Designing a minibinder against Ferredoxin-6

The target is Ferredoxin-6, with the sequence: MPVITFIKSDNSEHQIEVRDGVSLMEAGRDSNMGIEGTCGGSLSCASCHVYFDQADYEKLGVPSEDEADMLDLSFNLTPTSRLGCQIRVSEALSGLRVHIPSDF

The starting minibinder has the sequence: NLRRTVRRLKAEGVPVRALFERDEGPNGERAYYARKIASGSFSRETLLRIAILVKAVFSERYSMFTENVADMSVDELKAYILRAFALLQ

Modelled complex:
Amino acid sequence: MPVITFIKSDNSEHQIEVRDGVSLMEAGRDSNMGIEGTCGGSLSCASCHVYFDQADYEKLGVPSEDEADMLDLSFNLTPTSRLGCQIRVSEALSGLRVHIPSDF
Amino acid sequence: NLRRTVRRLKAEGVPVRALFERDEGPNGERAYYARKIASGSFSRETLLRIAILVKAVFSERYSMFTENVADMSVDELKAYILRAFALLQ
Repeated sequence: MPVITFIKSDNSEHQIEVRDGVSLMEAGRDSNMGIEGTCGGSLSCASCHVYFDQADYEKLGVPSEDEADMLDLSFNLTPTSRLGCQIRVSEALSGLRVHIPSDF
Repeated sequence: NLRRTVRRLKAEGVPVRALFERDEGPNGERAYYARKIASGSFSRETLLRIAILVKAVFSERYSMFTENVADMSVDELKAYILRAFALLQ
């Protein structure tokens, strides 16, 4: 089972086992990591904003145009920011480190 | 929907990302757009689009941004948007 590390804004690290096909938004929300998912992944909000170290970011593929447009509404946007609902966990992503941005 | 609103604003040359940047100085891009909004440079339709985005971003944190923006006058839209910009300073 893939293991994902969430890094909260206080720099605490939390390793969570995540079933294949579960999104980072669902995993973080269900594990109380401070990730919301207000729109349920329909790309009508930016509440599942996360970011990555550069090397991890490069594993994720390019965000769609729709995701990129919604990311513009995120606070504390970084060059490696993504919407967690658009990233589904797989064995290839086991060990991924997911940074939770600080709130507004 | 919000994605369409973002796309339409970007097509008009409005830098959506910059509207929500925190801690810009008086020469920053958001400050420039705040002045354009205050001076009446934008159509009501453009102001409405910006206000829709402000509501989407701020309404869960601040009750003053839960109002229905669709029926706001030009002056009300300006005040609504500039209030949000003040929170980003």

All structures and binding outcomes described here are computed predictions, not measurements.

Introduced into the starting design, p.Leu88Val produces a predicted loss in binding. Leu88, in binder helix 5, lies against the target's Phe75 and Phe104. Valine is shorter and probably reaches these rings less well, although the mutant cannot be placed reliably enough to check. Leucine stays.

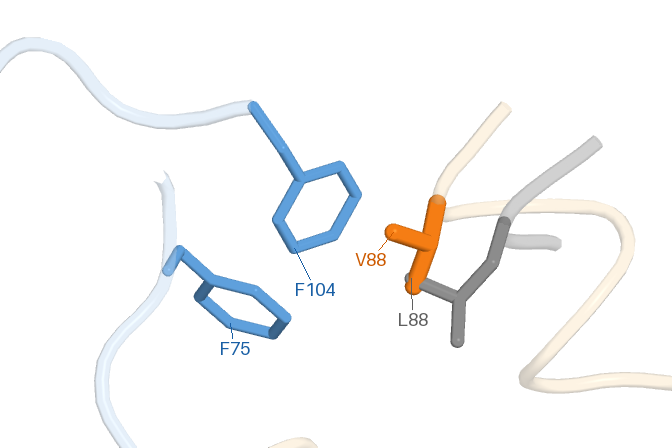
The p.Leu88Val edit beside target Phe75 and Phe104, with the old side chain gray, the new one orange and target residues blue. Here and below, any dashes link polar atoms that lie close in one sampled model; the discussion ignores those that don't recur across predictions.

The binder is changed by p.Lys10His and p.Glu60Gln, and the predicted result is impaired binding. Lys10, in binder helix 1, forms salt bridges with target Asp69 and Asp72, while the binder's loop residue Glu60 sits near the like-charged target Glu36. Histidine is mostly neutral and would replace those bridges poorly, but the mutant has no dependable pose, and this pair alone cannot separate the edits.

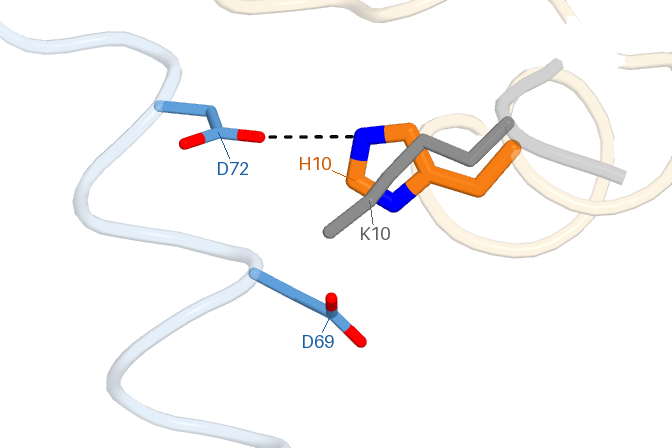
The p.Lys10His edit beside target Asp69 and Asp72.

Modelling p.Leu87His suggests poorer binding. Leu87, in binder helix 5, only grazes target Phe104, and the mutant's placement is uncertain, so the contacts do not explain the loss.

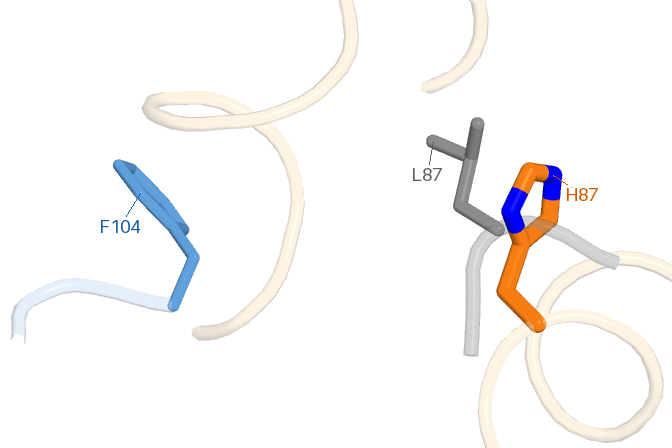
The p.Leu87His edit beside target Phe104.

Bearing p.Glu60Gln alone, the binder is predicted to bind with about the same strength. Glutamine removes the negative charge near target Glu36 and brushes target Thr38, with no evident benefit, so it is not kept. This points to p.Lys10His as the likely cause of the loss when the two were paired.

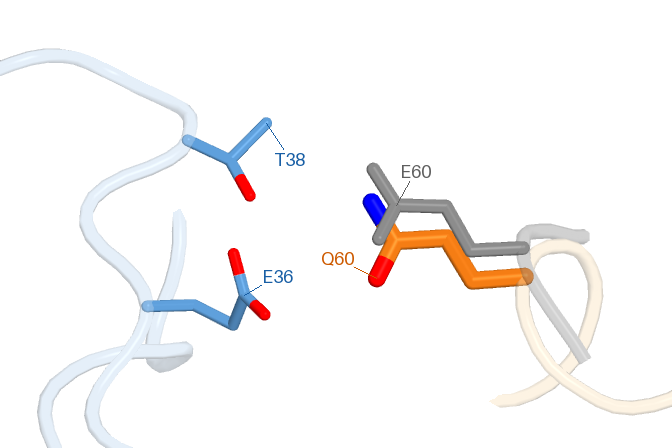
The p.Glu60Gln edit beside target Glu36 and Thr38.

Introduced into the starting design, p.Glu60Lys produces essentially no change in predicted binding. Lysine replaces the like-charge pairing with a salt bridge to target Glu36 and hydrogen bonds to target Thr38. The cost of ordering and desolvating a flexible side chain may cancel these attractions. The starting design remains the best so far.

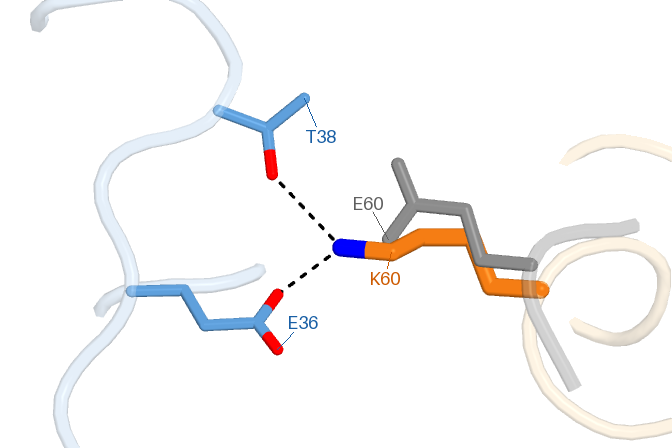
The p.Glu60Lys edit beside target Glu36 and Thr38.

The binder is changed by p.Val16Glu, and what follows is a large predicted impairment. Val16, in binder helix 2, rests against target Asp72. No reliable complex emerges for the mutant, but a plausible reason is repulsion between the new carboxylate and that aspartate.

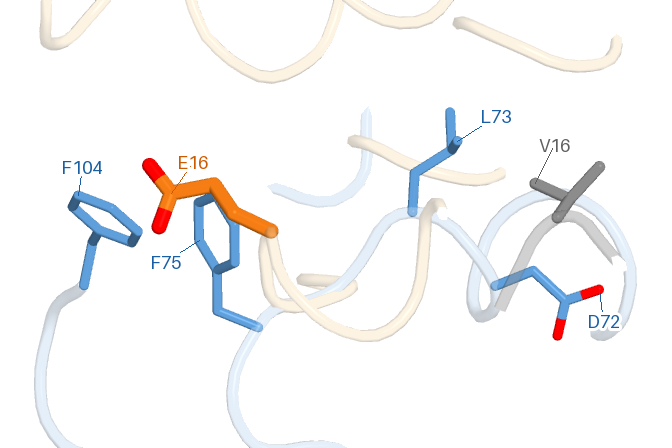
The p.Val16Glu mutant laid onto the earlier design's pose, with target Asp72, Leu73, Phe75 and Phe104.

Modelling p.Arg3Gly with p.Leu87Phe suggests much poorer binding. Arg3, in binder helix 1, hydrogen bonds to the backbone of target Ser42 and Leu43, lies against Leu43, Asp66 and Met70, and forms a salt bridge with Asp66. Glycine has no side chain to do this and tends to destabilize helices. The bulkier residue at binder position 87, near target Phe104, may also contribute, and the mutant's pose is unresolved.

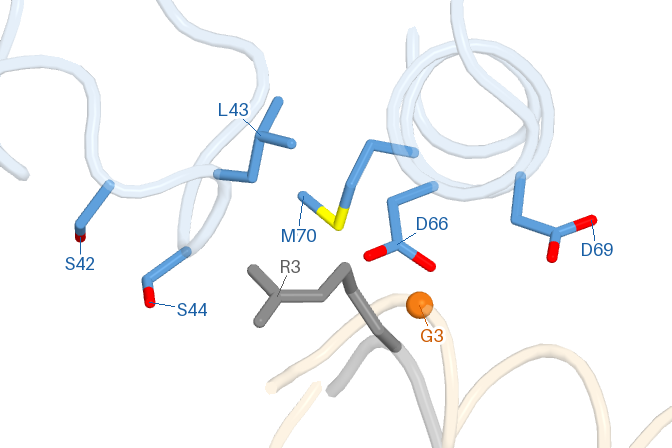
The p.Arg3Gly edit with target Ser42, Leu43, Asp66 and Met70 among the residues drawn.

Bearing p.Lys10Glu and p.Arg17Gln, the binder is expected to bind far less strongly. Binder Lys10 pairs with target Asp69 and Asp72, and Arg17, in binder helix 2, pairs with Asp72 and touches target Leu77. Reversing one positive charge and removing the other probably spoils the match to this acidic patch, though there is no trustworthy pose to inspect.

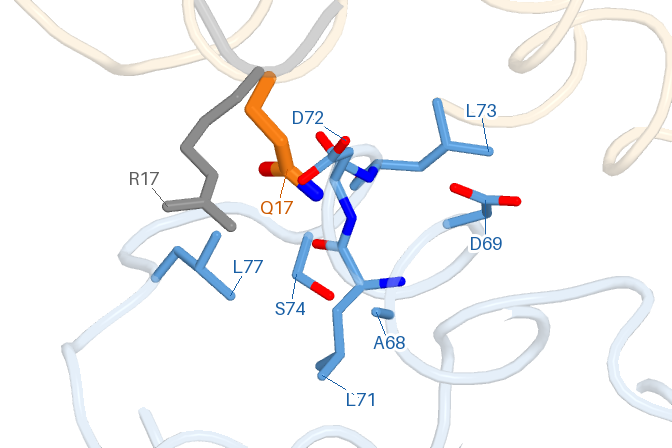
The p.Arg17Gln edit, with the mutant laid onto the earlier design's pose, near target Asp69, Asp72 and Leu77.

Introduced together into the starting design, p.Phe58Ala and p.Arg61Asn produce a large predicted loss in binding. Phe58, in binder helix 4, contacts target Phe75. Arg61, in the following loop, lies against target Phe75 and Phe104 and forms a salt bridge with Asp103. The mutant cannot be positioned with confidence. Its smaller side chains presumably give up both packing and charge pairing, in unknown shares.

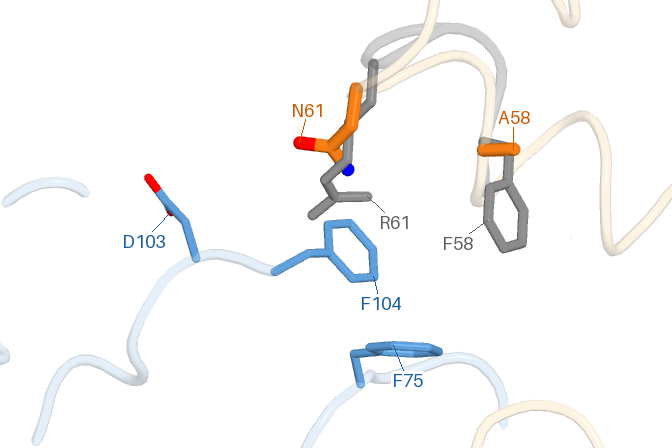
The p.Phe58Ala and p.Arg61Asn edits beside target Phe75, Asp103 and Phe104.

The binder is changed by p.Glu21Gln, and the predicted result is enhanced binding. Glu21, in a binder loop, makes no lasting contact with the target, whereas glutamine hydrogen bonds to the backbone of target Ser74. An amide can donate a hydrogen bond where a carboxylate cannot, and shedding a negative charge may also help near an acidic surface. This mutant becomes the best design so far.

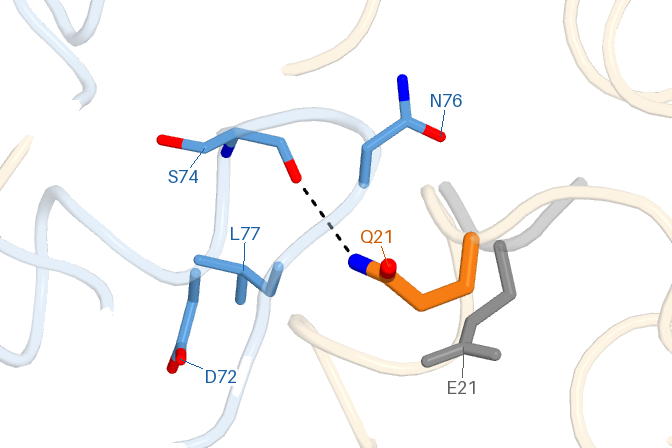
The p.Glu21Gln edit beside target Asp72, Ser74, Asn76 and Leu77.

Modelling p.Tyr32Arg with p.Tyr62Thr on that design suggests better binding. Position 32, in binder helix 3, has no persistent target contact with either side chain. At binder loop position 62, threonine gives up tyrosine's packing against target Phe104. Binder Arg22 and Arg61 also stop packing against that ring, while binder Phe20 gains contact with target Phe75. These contacts do not readily explain the gain, though added positive charge might attract the acidic target from a distance. Both edits are carried forward.

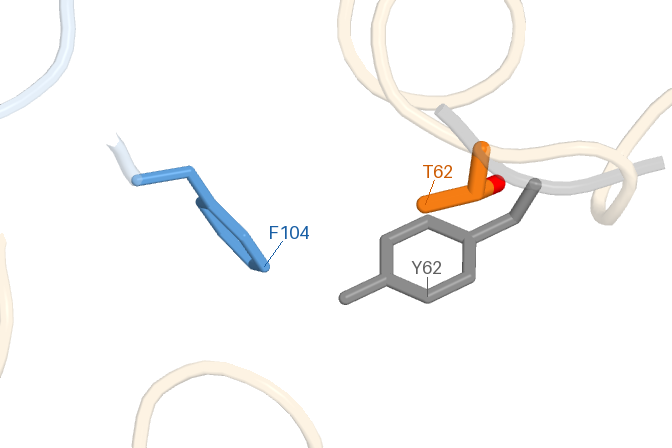
The p.Tyr62Thr edit beside target Phe104.

Bearing p.Glu60Ala and p.Thr62Tyr, the binder is predicted to bind more strongly than the best design so far. Alanine removes the like charge near target Glu36 and only brushes target Thr38, to which Glu60 hydrogen bonds in the preceding design. The restored Tyr62 lies against target Phe75, Asp103 and Phe104 and hydrogen bonds to Asp103. Binder Arg61 leaves target Phe75, settles against Glu36 and forms a salt bridge with Asp103. The tyrosine's contacts offer a plausible explanation, especially as other replacements for Glu60 change little, but neither edit is tested alone. Both are kept.

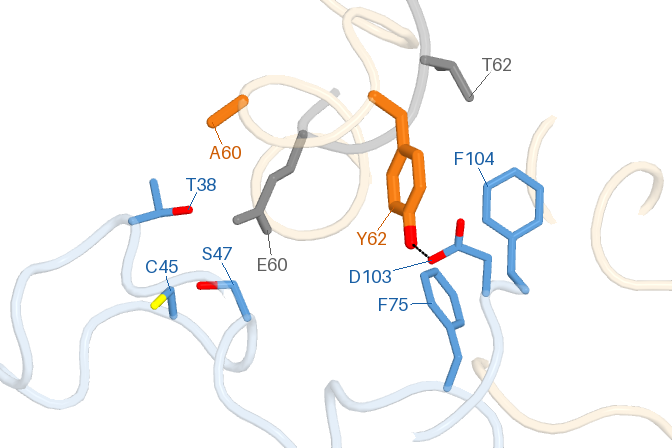
The p.Glu60Ala and p.Thr62Tyr edits near target Thr38, Phe75, Asp103 and Phe104.

Introduced into this new best design, p.Val6Ile produces a predicted loss in binding. Val6, in binder helix 1, sits against target Asp69 and Leu73, and isoleucine reaches Met70 as well. Elsewhere, binder Arg61 loses its packing against target Glu36, and binder Tyr62 loses its contact with target Phe75 and its hydrogen bond to Asp103. The extra bulk may shift the binder enough to cost more than it adds. Valine stays.

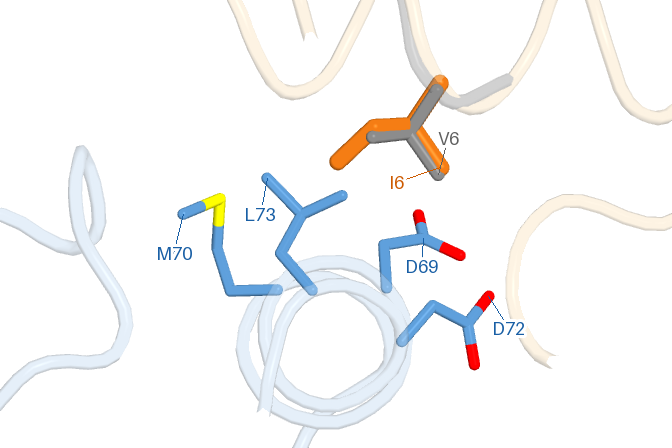
The p.Val6Ile edit beside target Asp69, Met70, Asp72 and Leu73.

The binder is changed by p.Phe58Leu, and computed binding is impaired. In the best design so far, binder Phe58 contacts both target Phe75 and Phe104, whereas leucine scarcely reaches Phe75. Binder Arg61 and Tyr62 lose the same contacts as in the previous mutant. Hydrophobic character alone seems insufficient here, and the ring's size and flat shape probably matter.

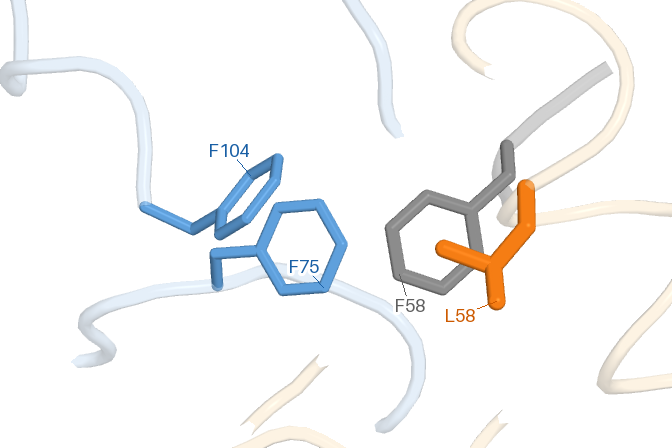
The p.Phe58Leu edit beside target Phe75 and Phe104.

Modelling p.Arg17Asn with p.Leu88Pro suggests far poorer binding. Binder Asn17 still touches target Asp72 and Leu77, but trades the salt bridge for hydrogen bonds to the backbone of Asp72 and Ser74. Binder Pro88 loses target Phe75, only grazes Phe104 and may distort the end of its helix. Binder Gln21 also loses its hydrogen bonds to target Ser74 and Asn76, and binder Leu2 parts from target Met70. Either edit could account for much of the loss.

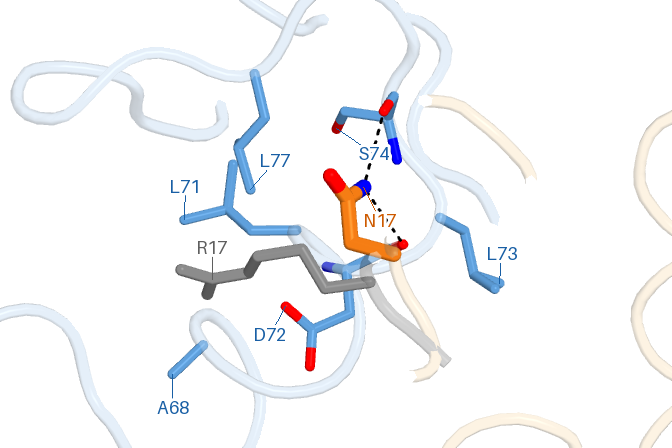
The p.Arg17Asn edit near target Asp72, Ser74 and Leu77.

Bearing p.Arg7Leu and p.Arg61Tyr, the binder is expected to bind much less strongly. Arg7, in binder helix 1, forms salt bridges with target Asp66 and Asp69, while leucine hardly touches Asp69. Binder Tyr61 lies against target Phe75 and Phe104 but cannot keep arginine's salt bridges with Glu36 and Asp103. Binder Arg3 gains a bridge to target Asp69 and loses its hold on Ser42 and Leu43. The new aromatic packing apparently cannot repay the loss of charge pairing at two sites.

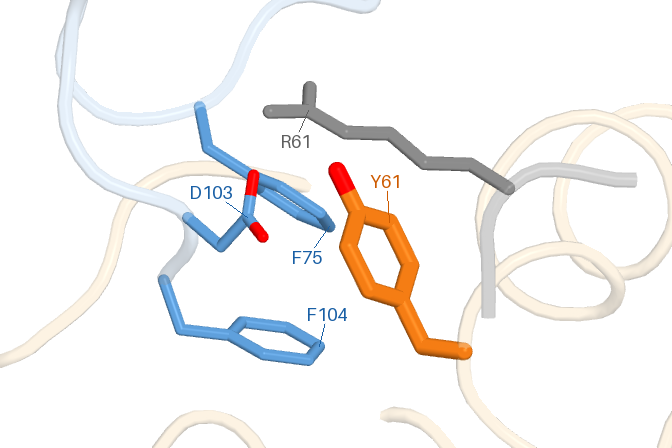
The p.Arg61Tyr edit, with the old binder laid onto the new pose, beside target Phe75, Asp103 and Phe104.

Introduced into the best design so far, p.Arg61Lys and p.Leu88Ala produce a predicted loss in binding. Binder Lys61 keeps the salt bridge with target Asp103 and still touches Glu36, but no longer pairs with its charge. Binder Ala88 makes only glancing contact with target Phe75 and Phe104. Reduced packing would fit the earlier result for p.Leu88Val, although the missing salt bridge may matter too.

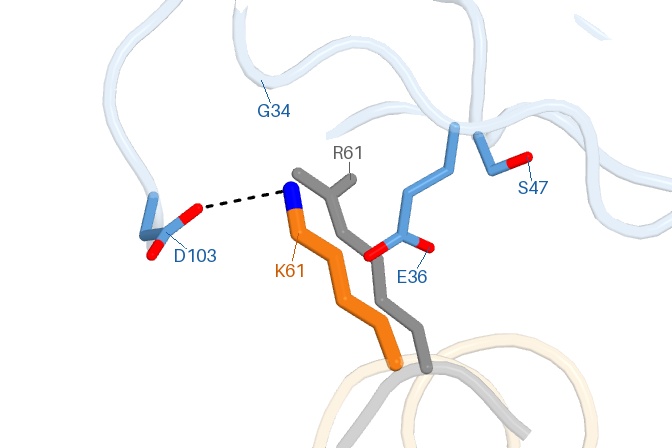
The p.Arg61Lys edit beside target Gly34, Glu36, Ser47 and Asp103.

The best design overall carries p.Glu21Gln, p.Tyr32Arg and p.Glu60Ala, with binder position 62 returned to tyrosine. It is predicted to bind far better than the starting design, and its interface is modelled with confidence.

Its sequence is: NLRRTVRRLKAEGVPVRALFQRDEGPNGERARYARKIASGSFSRETLLRIAILVKAVFSARYSMFTENVADMSVDELKAYILRAFALLQ

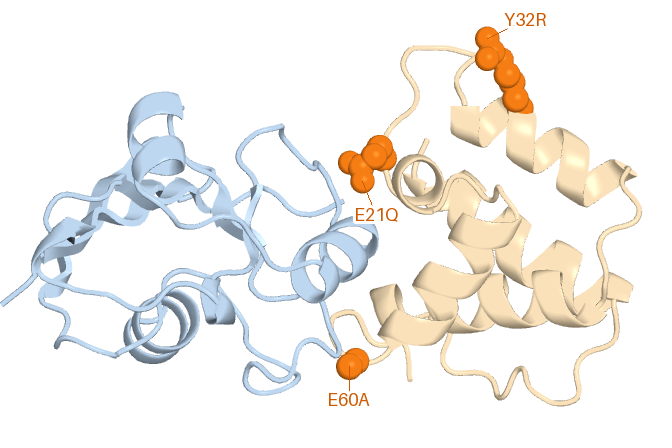
The whole final complex, with the target pale blue, the binder pale orange and side chains that differ from the start as orange spheres.

The predictions favor a binder that meets this target's acidic residues with long, positively charged side chains. Binder Arg3, Arg7, Lys10 and Arg17 cover target Asp66, Asp69 and Asp72, while binder Arg61 pairs with target Glu36 and Asp103. These binder positions are edited only in double mutants, so the overall pattern is better supported than any one residue's share.

The predictions also favor closely fitted hydrophobic side chains over target Leu73, Phe75 and Phe104. On the binder, this means valine rather than isoleucine at 6, phenylalanine at 58, leucine at 88 and probably tyrosine at 62, alongside the untested Phe20, Leu53 and Val57. A neutral amide at binder position 21 suits the target backbone at Ser74, Asn76 and Leu77. Binder position 60 tolerates several side chains, and the separate value of Arg32 is unknown. The changes to avoid, on these predictions, are placing negative charge near target Asp72, removing the binder's salt bridges, putting histidine at binder position 87, and shrinking the side chains at binder positions 58 and 88.